Researcher: What is the starting design, and how does it sit on its target, a HutD/Ves family protein from unclassified Mameliella?

Target: MNHACRFIGPEDWTDMAWRNGGGTTSDICAEMRDGTLFWRLSTAIVDRDGPYSVFPGLTRISTVIEGRGTRIAKAGTDDWHEIAPLVPTSIDGTRPIEGRLVNGPVRYLNLFFDPVRLAGRVSVIRLNGSVRSENAPSAIFCVVGRCAIATSPRFSINAKTLAMDIPARTLLTGAATLLSVVLHPT

Starting 67-residue minibinder: QRRLTPRQREKLKLYQYPLSRYMEAEARRKGKKKKGKKNSPDDADIPSPKSAEKLMKQMQKFMKSLR

This is the structural model for those sequences.
Amino acid sequence: MNHACRFIGPEDWTDMAWRNGGGTTSDICAEMRDGTLFWRLSTAIVDRDGPYSVFPGLTRISTVIEGRGTRIAKAGTDDWHEIAPLVPTSIDGTRPIEGRLVNGPVRYLNLFFDPVRLAGRVSVIRLNGSVRSENAPSAIFCVVGRCAIATSPRFSINAKTLAMDIPARTLLTGAATLLSVVLHPT
Amino acid sequence: QRRLTPRQREKLKLYQYPLSRYMEAEARRKGKKKKGKKNSPDDADIPSPKSAEKLMKQMQKFMKSLR
């Protein structure tokens, strides 16, 4: 079946408060394959220090898109690593992780994927003018600002909107901070 | 007969996935006589009971809209 480009804005998210009270999650999109999670894109607000869930068999790439950052460590260790704003960070989802806020609540954009079947990457585009998207099909999430996407038909996205199935080397025009998400088979 | 579009299937999974995690967490808690566990990794990114109820209702409404 052929697919046109799709948009997913906050009105289409599936929201939930966490059982432990430490945050909320909005699921943006996900794919299940053969009864298991293949990949998932979510955004989460974290408003206190605490544990992050384990995700057996998954790799997680987390990016702080609002707030001043976090620190993470494997549970029970002092091996803290910073997640600075707008720095995509790969985290082994199979290990218990503790998270701490640097200064106030943060919002993450989280990519989860099955690393046996997929390779994934997230990169930041600081758009002021025009650039071409990845040399592979991608998804583009707008963090702030506005981005016109030169597909047929042409469309624009603004903050908290995801554009999926963007063809390779599509022209992006505007003033925005964007995350580019690429998943491909291993 | 009527088939779900790819977008409808994707949206349905956005309800089903967090509910499945909720159900798995509930089964573990009810099947185990454990005490004293607070702030376990199982509690983050797992819907609260109220969020799970809301998700179920949203899914049911979505499914009815497909008829």

Modeller: The structures here are computed, so every effect on binding is a prediction rather than a measurement. The binder's first helix lies across target strands, reaching Cys29, Met32 and Arg40. Its loop runs past target Trp18 and Ser53, pairing backbones with Ala17, Arg19 and Asn20, and its second helix begins against target Met16.

Researcher: Binder Glu10 forms a salt bridge with target Arg6, while binder Asp45 bridges to target Arg40 and contacts Thr25 and Phe55. Is E10Q/D45E predicted to make a weaker binder?

Modeller: Stronger, in fact, by prediction, and it becomes the running best. Gln10 rests on target Cys29. Glu45 lies against target Trp18 and Phe55, hydrogen-bonds to the Ser53 backbone and forms a salt bridge with Arg60. Its extra reach may help, though neither substitution is isolated.

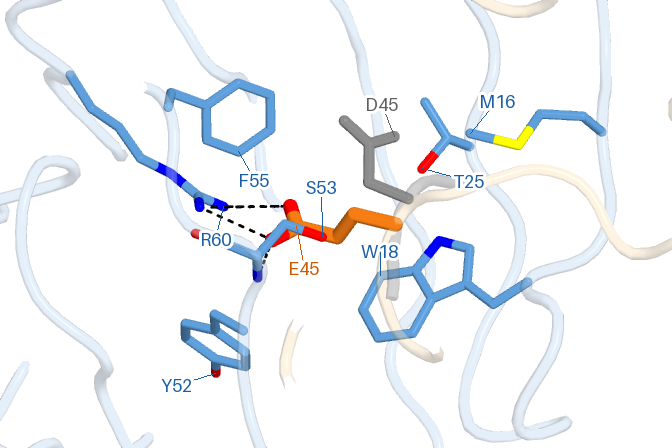
D45E near target Trp18, Ser53 and Arg60, with the old side chain gray, the new orange and target residues blue. Dashes in these pictures mark polar contacts in a single prediction; the text counts only contacts that most of the models share.

Researcher: Binder Tyr17 touches target Leu37 and Arg40, and binder Asn39 touches target Asn20 and Pro51. Does Y17F/N39S reduce predicted affinity?

Modeller: Yes, predicted affinity falls sharply. Phe17 keeps both partners, but Ser39 has no lasting contact, and binder Lys11 and Pro41 lose hydrogen bonds. A loosened loop is a plausible cause.

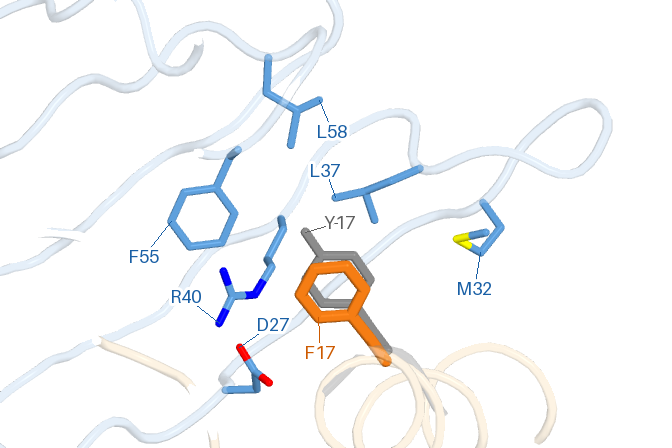
Y17F beside target Leu37 and Arg40.

Researcher: Binder Tyr22 grazes target Arg19, while binder Ala44 nestles against target Trp18, Pro51 and Tyr52. Is Y22Q/A44F likely to reinforce the interaction?

Modeller: No, it is expected to undermine it badly. No reliable placement emerges, so new contacts cannot be read. Phenylalanine may be too bulky for alanine's niche, but Gln22 could also matter.

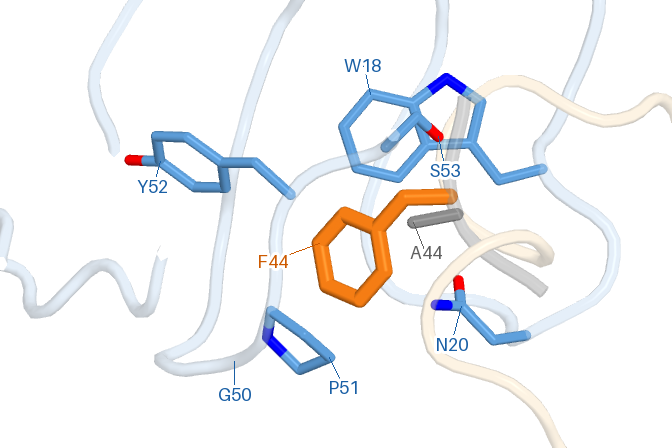
A44F among target Trp18, Pro51 and Tyr52.

Researcher: Binder Arg29 sits against the similarly charged target Arg19, and binder Asn39 against target Asn20 and Pro51. Does R29E/N39S make a better or worse binder?

Modeller: A worse one, by prediction. Glu29 only skims target Arg19 despite its opposite charge, and Ser39 again disengages. Binder Pro41 and Asp43 lose backbone hydrogen bonds, adding to the suspicion that Asn39 steadies the loop.

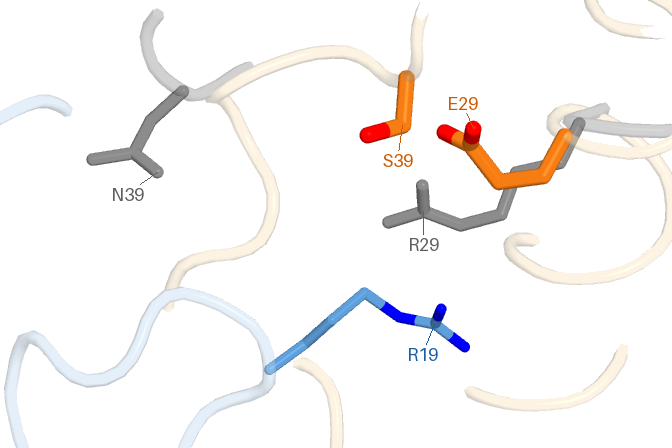
R29E/N39S with target Arg19, the old binder overlaid on the new pose.

Researcher: Binder Gln10 rests on target Cys29, and binder Tyr17 on target Leu37 and Arg40. Would Q10W/Y17V be expected to weaken binding?

Modeller: Yes, modelled binding is far weaker. Trp10 adds contacts with target Ile8, Asp12 and Ile28, yet Val17 hardly reaches its neighbours. Losing the ring at 17 may outweigh those gains, or tryptophan may itself fit poorly.

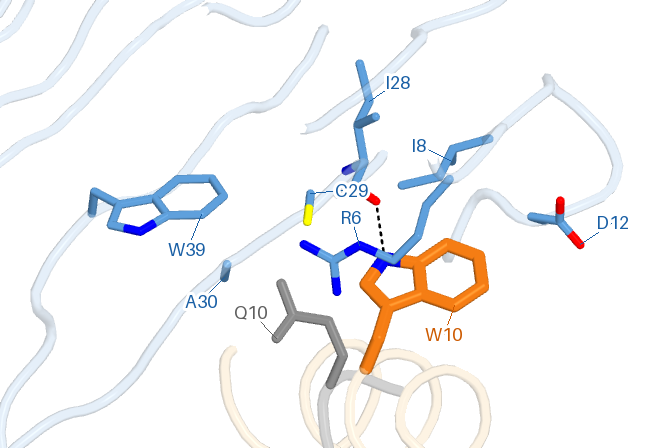
Q10W near target Ile8, Asp12, Ile28 and Cys29.

Researcher: Binder Asn39 meets target Asn20 and Pro51, while binder Ser51 touches target Met16 and hydrogen-bonds to the Ala17 backbone. Does N39I/S51Y lower computed affinity?

Modeller: Yes, computed affinity drops greatly, and the binder's position becomes uncertain. Both substitutions replace compact polar side chains with more hydrophobic ones, which might disrupt the fit along the loop.

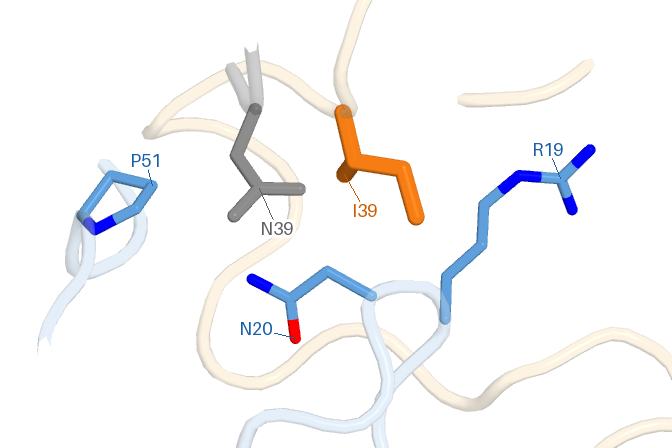
N39I overlaid on the earlier pose, near target Asn20 and Pro51.

Researcher: Binder Tyr15 leans on target Thr14. Binder Pro41 contacts target Val54 and bonds through its backbone to Ser53. Is Y15N/P41T likely to strengthen the interaction?

Modeller: No, the prediction is much weaker binding, with no dependable arrangement to inspect. Lost aromatic packing or lost proline rigidity could be responsible.

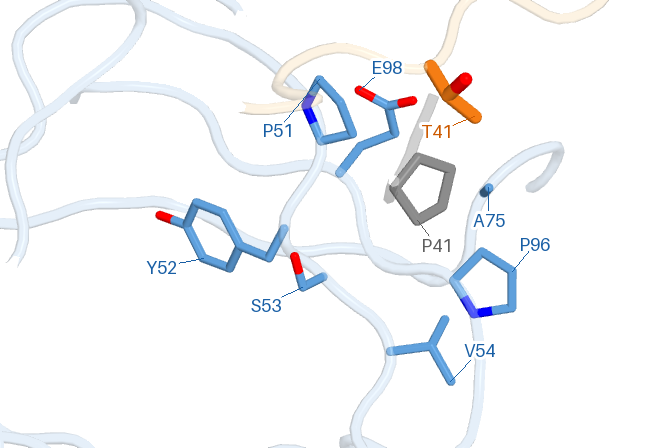
P41T overlaid on the earlier pose, beside target Ser53 and Val54.

Researcher: Binder Leu14 lies along target Asp27 through Ala30. Is the candidate with L14T better or worse?

Modeller: Better, as modelled, so L14T joins E10Q/D45E in the running best. Binder Thr14 hydrogen-bonds to the target's own Thr14 and still touches Asp27 and Cys29. Binder Lys11 also gains a bond to target Thr14. This partly polar patch seems to suit a small hydroxyl-bearing side chain.

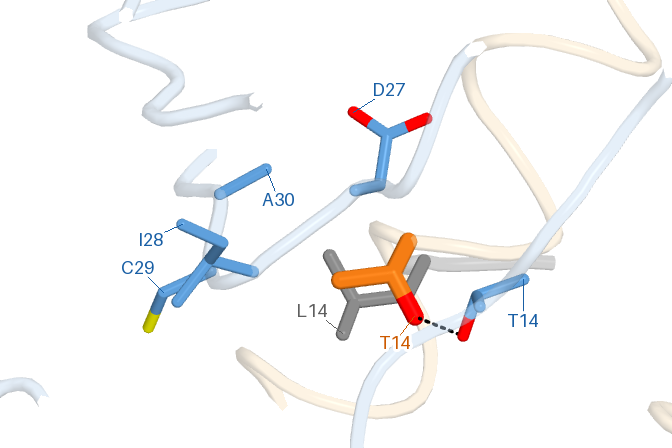
L14T against target Thr14, Asp27 and Cys29.

Researcher: Binder Ser48 pairs backbones with target Ala17, and binder Leu55 brushes target Thr14, Asp15 and Met16. Does S48T/L55F weaken predicted binding?

Modeller: Yes, it is predicted to be far weaker. Thr48 keeps the backbone bond and Phe55 settles on target Thr14 and Met16, but the binder shifts, and its Lys11 and Lys13 lose contacts. The added bulk may displace the first helix.

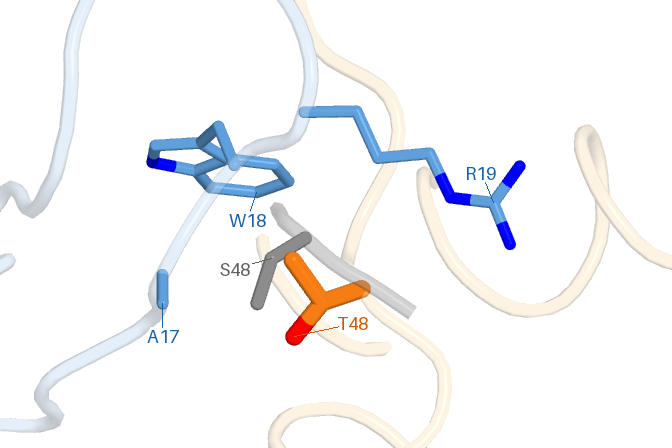
S48T alongside target Ala17, Trp18 and Arg19.

Researcher: Binder Lys11 hydrogen-bonds to target Asp12 and Thr14, and binder Tyr17 covers target Leu37 and Arg40. Does K11F/Y17D reduce expected affinity?

Modeller: Yes, expected affinity falls steeply, and no trustworthy pose remains. Phenylalanine's side chain cannot supply lysine's hydrogen bonds, and aspartate lacks tyrosine's broad surface, so either could contribute.

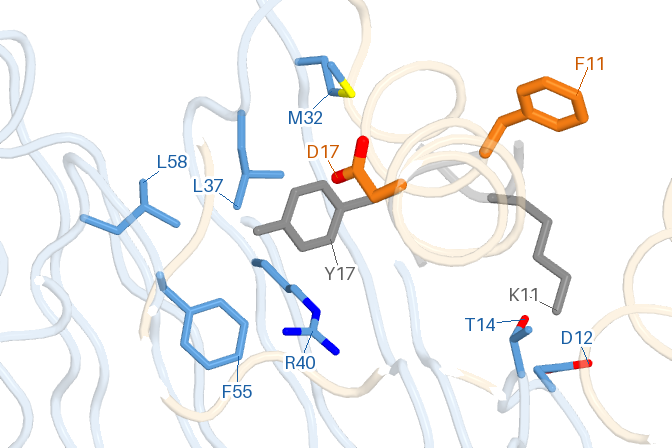
K11F/Y17D overlaid on the earlier pose, near target Asp12, Thr14, Leu37 and Arg40.

Researcher: Binder Glu45 engages target Trp18, Ser53, Phe55 and Arg60. Is the interaction likely to be reinforced by E45F?

Modeller: No, it is predicted to be severely undermined. Phe45 touches target Arg40 and Phe55 but gives up the Arg60 salt bridge and Ser53 hydrogen bond. This lone substitution suggests that the site favors a carboxylate despite its aromatic lining.

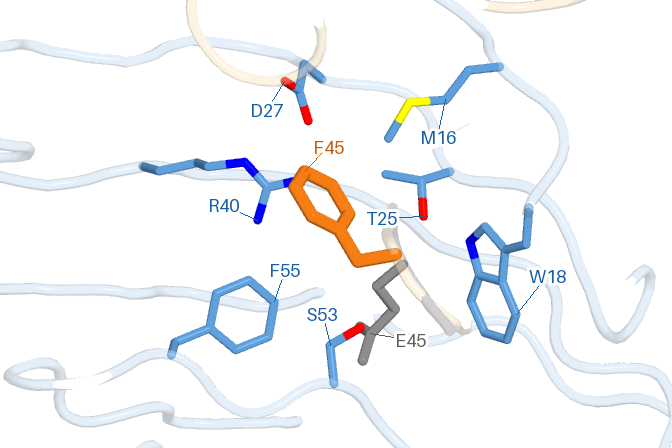
E45F among target Trp18, Arg40, Ser53 and Phe55.

Researcher: Binder Gln16 has no consistent contact with the target. Does Q16I make the binder better or worse?

Modeller: Neither; predicted binding stays comparable, and the substitution is not kept. Ile16 merely grazes target Met32, probably too lightly to matter.

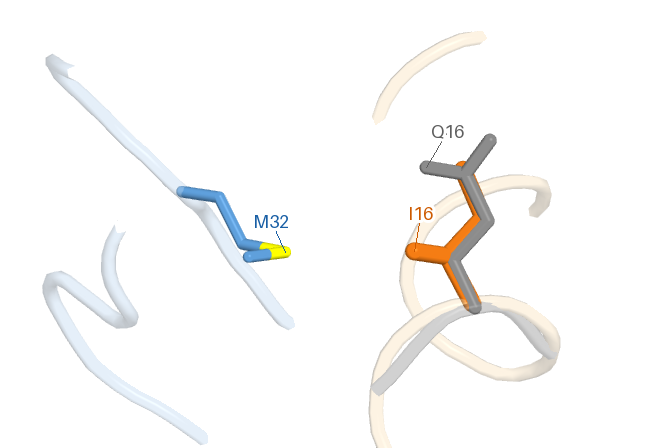
Q16I near target Met32.

Researcher: Binder Arg7 lies against target Arg6, positive beside positive, and binder Asp43 touches target Arg19. Is R7D/D43A expected to give a weaker binder?

Modeller: Yes, a much weaker one in the prediction. Asp7 gains a salt bridge with target Arg6, but Ala43 moves to target Pro51 and Ser53, and binder Glu45 and Lys11 lose hydrogen bonds. Rearranging the loop may cost more than the charge pair returns.

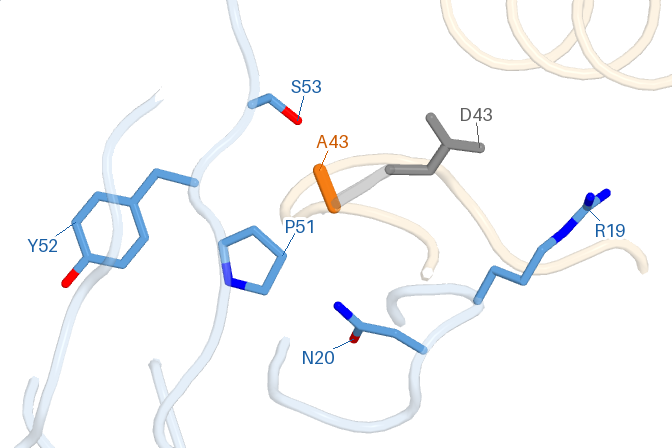
D43A with target Arg19, Pro51 and Ser53.

Researcher: With binder Arg7 still beside target Arg6, and binder Lys13 on target Ala30 and Met32, does R7A/K13A reduce modelled affinity?

Modeller: No, it raises modelled affinity, and both substitutions enter the running best. Ala7 still touches target Arg6, Ala13 meets target Ala30 and Glu31, and binder Tyr17 gains target Met32 and Phe55. Relieved repulsion and closer helix seating are both plausible, but their shares cannot be separated.

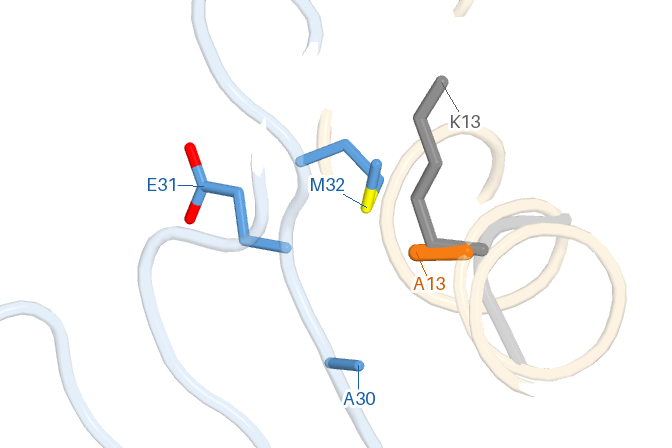
K13A beside target Ala30, Glu31 and Met32.

Researcher: Binder Tyr17 now contacts target Met32, Leu37, Arg40 and Phe55. Is Y17F alone likely to reinforce the interaction?

Modeller: No, it is expected to leave it about as is, so tyrosine stays. Phe17 keeps the same partners, suggesting that the ring matters more than the hydroxyl. That points toward N39S in the earlier Y17F/N39S loss, although the surrounding sequence differs.

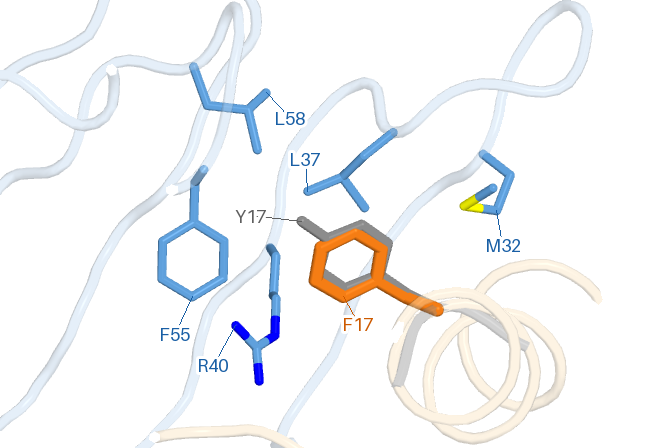
Y17F among target Met32, Leu37, Arg40 and Phe55.

Researcher: Would Y17R, replacing that same ring against target Leu37 and Arg40, weaken predicted binding?

Modeller: Yes, predicted binding is far weaker. Arg17 loses target Met32 and Phe55 and brings positive charge close to Arg40. Repulsion and poorer packing probably combine.

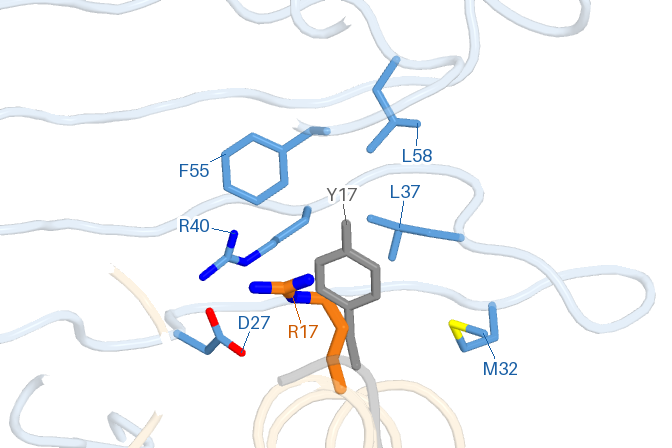
Y17R near target Leu37 and Arg40.

Researcher: Binder Gln10 hydrogen-bonds to target Arg6 and Glu31 and touches Cys29, Ala30 and Trp39. Binder Ile46 pairs backbones with target Arg19. Is Q10N/I46V better or worse?

Modeller: Far worse, as computed, and the binder sits differently. Asn10 meets target Met32, Arg33 and Asp34, while Val46 pairs with target Ala17. The shorter side chains may fail to hold the original alignment, though the contacts do not reveal which is responsible.

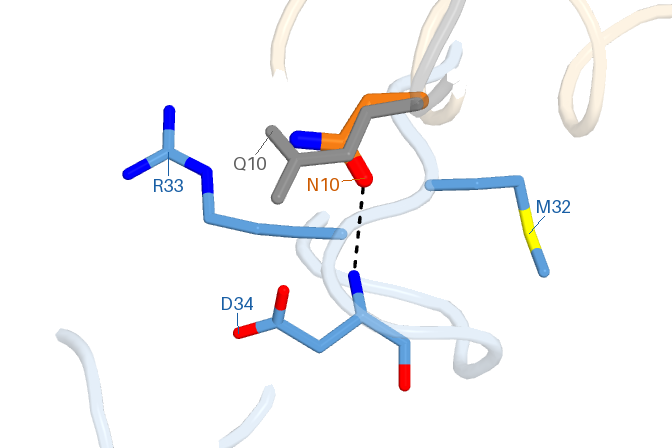
Q10N near target Met32, Arg33 and Asp34, the old binder overlaid on the new pose.

Researcher: Which design is best overall?

Modeller: The one carrying R7A/E10Q/K13A/L14T/D45E. It is predicted to bind far better than the start, with a confidently modelled interface.

Final design: QRRLTPAQRQKLATYQYPLSRYMEAEARRKGKKKKGKKNSPDDAEIPSPKSAEKLMKQMQKFMKSLR

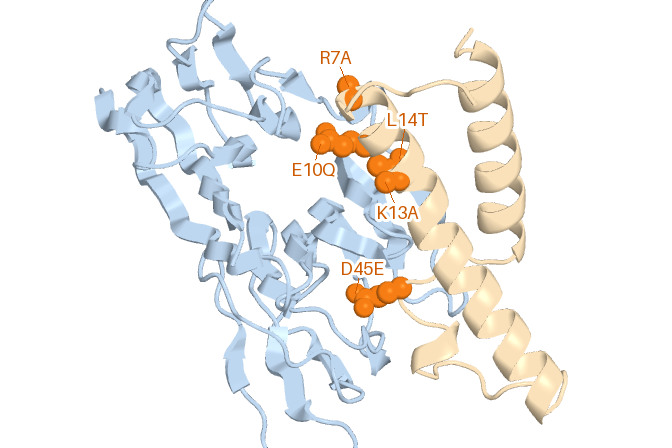
The final complex, with the target pale blue, the binder pale orange and side chains that differ from the start as orange spheres.

Researcher: What does this target want from a binder?

Modeller: In the binder's first helix, the predictions favor an aromatic ring at 17, tyrosine or phenylalanine, against target Met32, Leu37, Arg40 and Phe55. They also favor threonine at 14, which joins binder Lys11 in hydrogen-bonding to target Thr14. Glutamine at 10 and alanines at 7 and 13 are supported too, though only through paired substitutions.

In the binder's loop, they favor glutamate at 45, reaching target Arg60 and Ser53, and a backbone that pairs with target Ala17, Arg19 and Asn20. Binder Asn39, Pro41, Asp43, Ala44 and Ile46 look worth preserving, again on paired evidence.

They disfavor arginine at binder position 17, phenylalanine at 45 and, less certainly, extra bulk at 44, 48 or 51. An added salt bridge or larger contact surface is not expected to help much if the loop or helix loses its existing hold.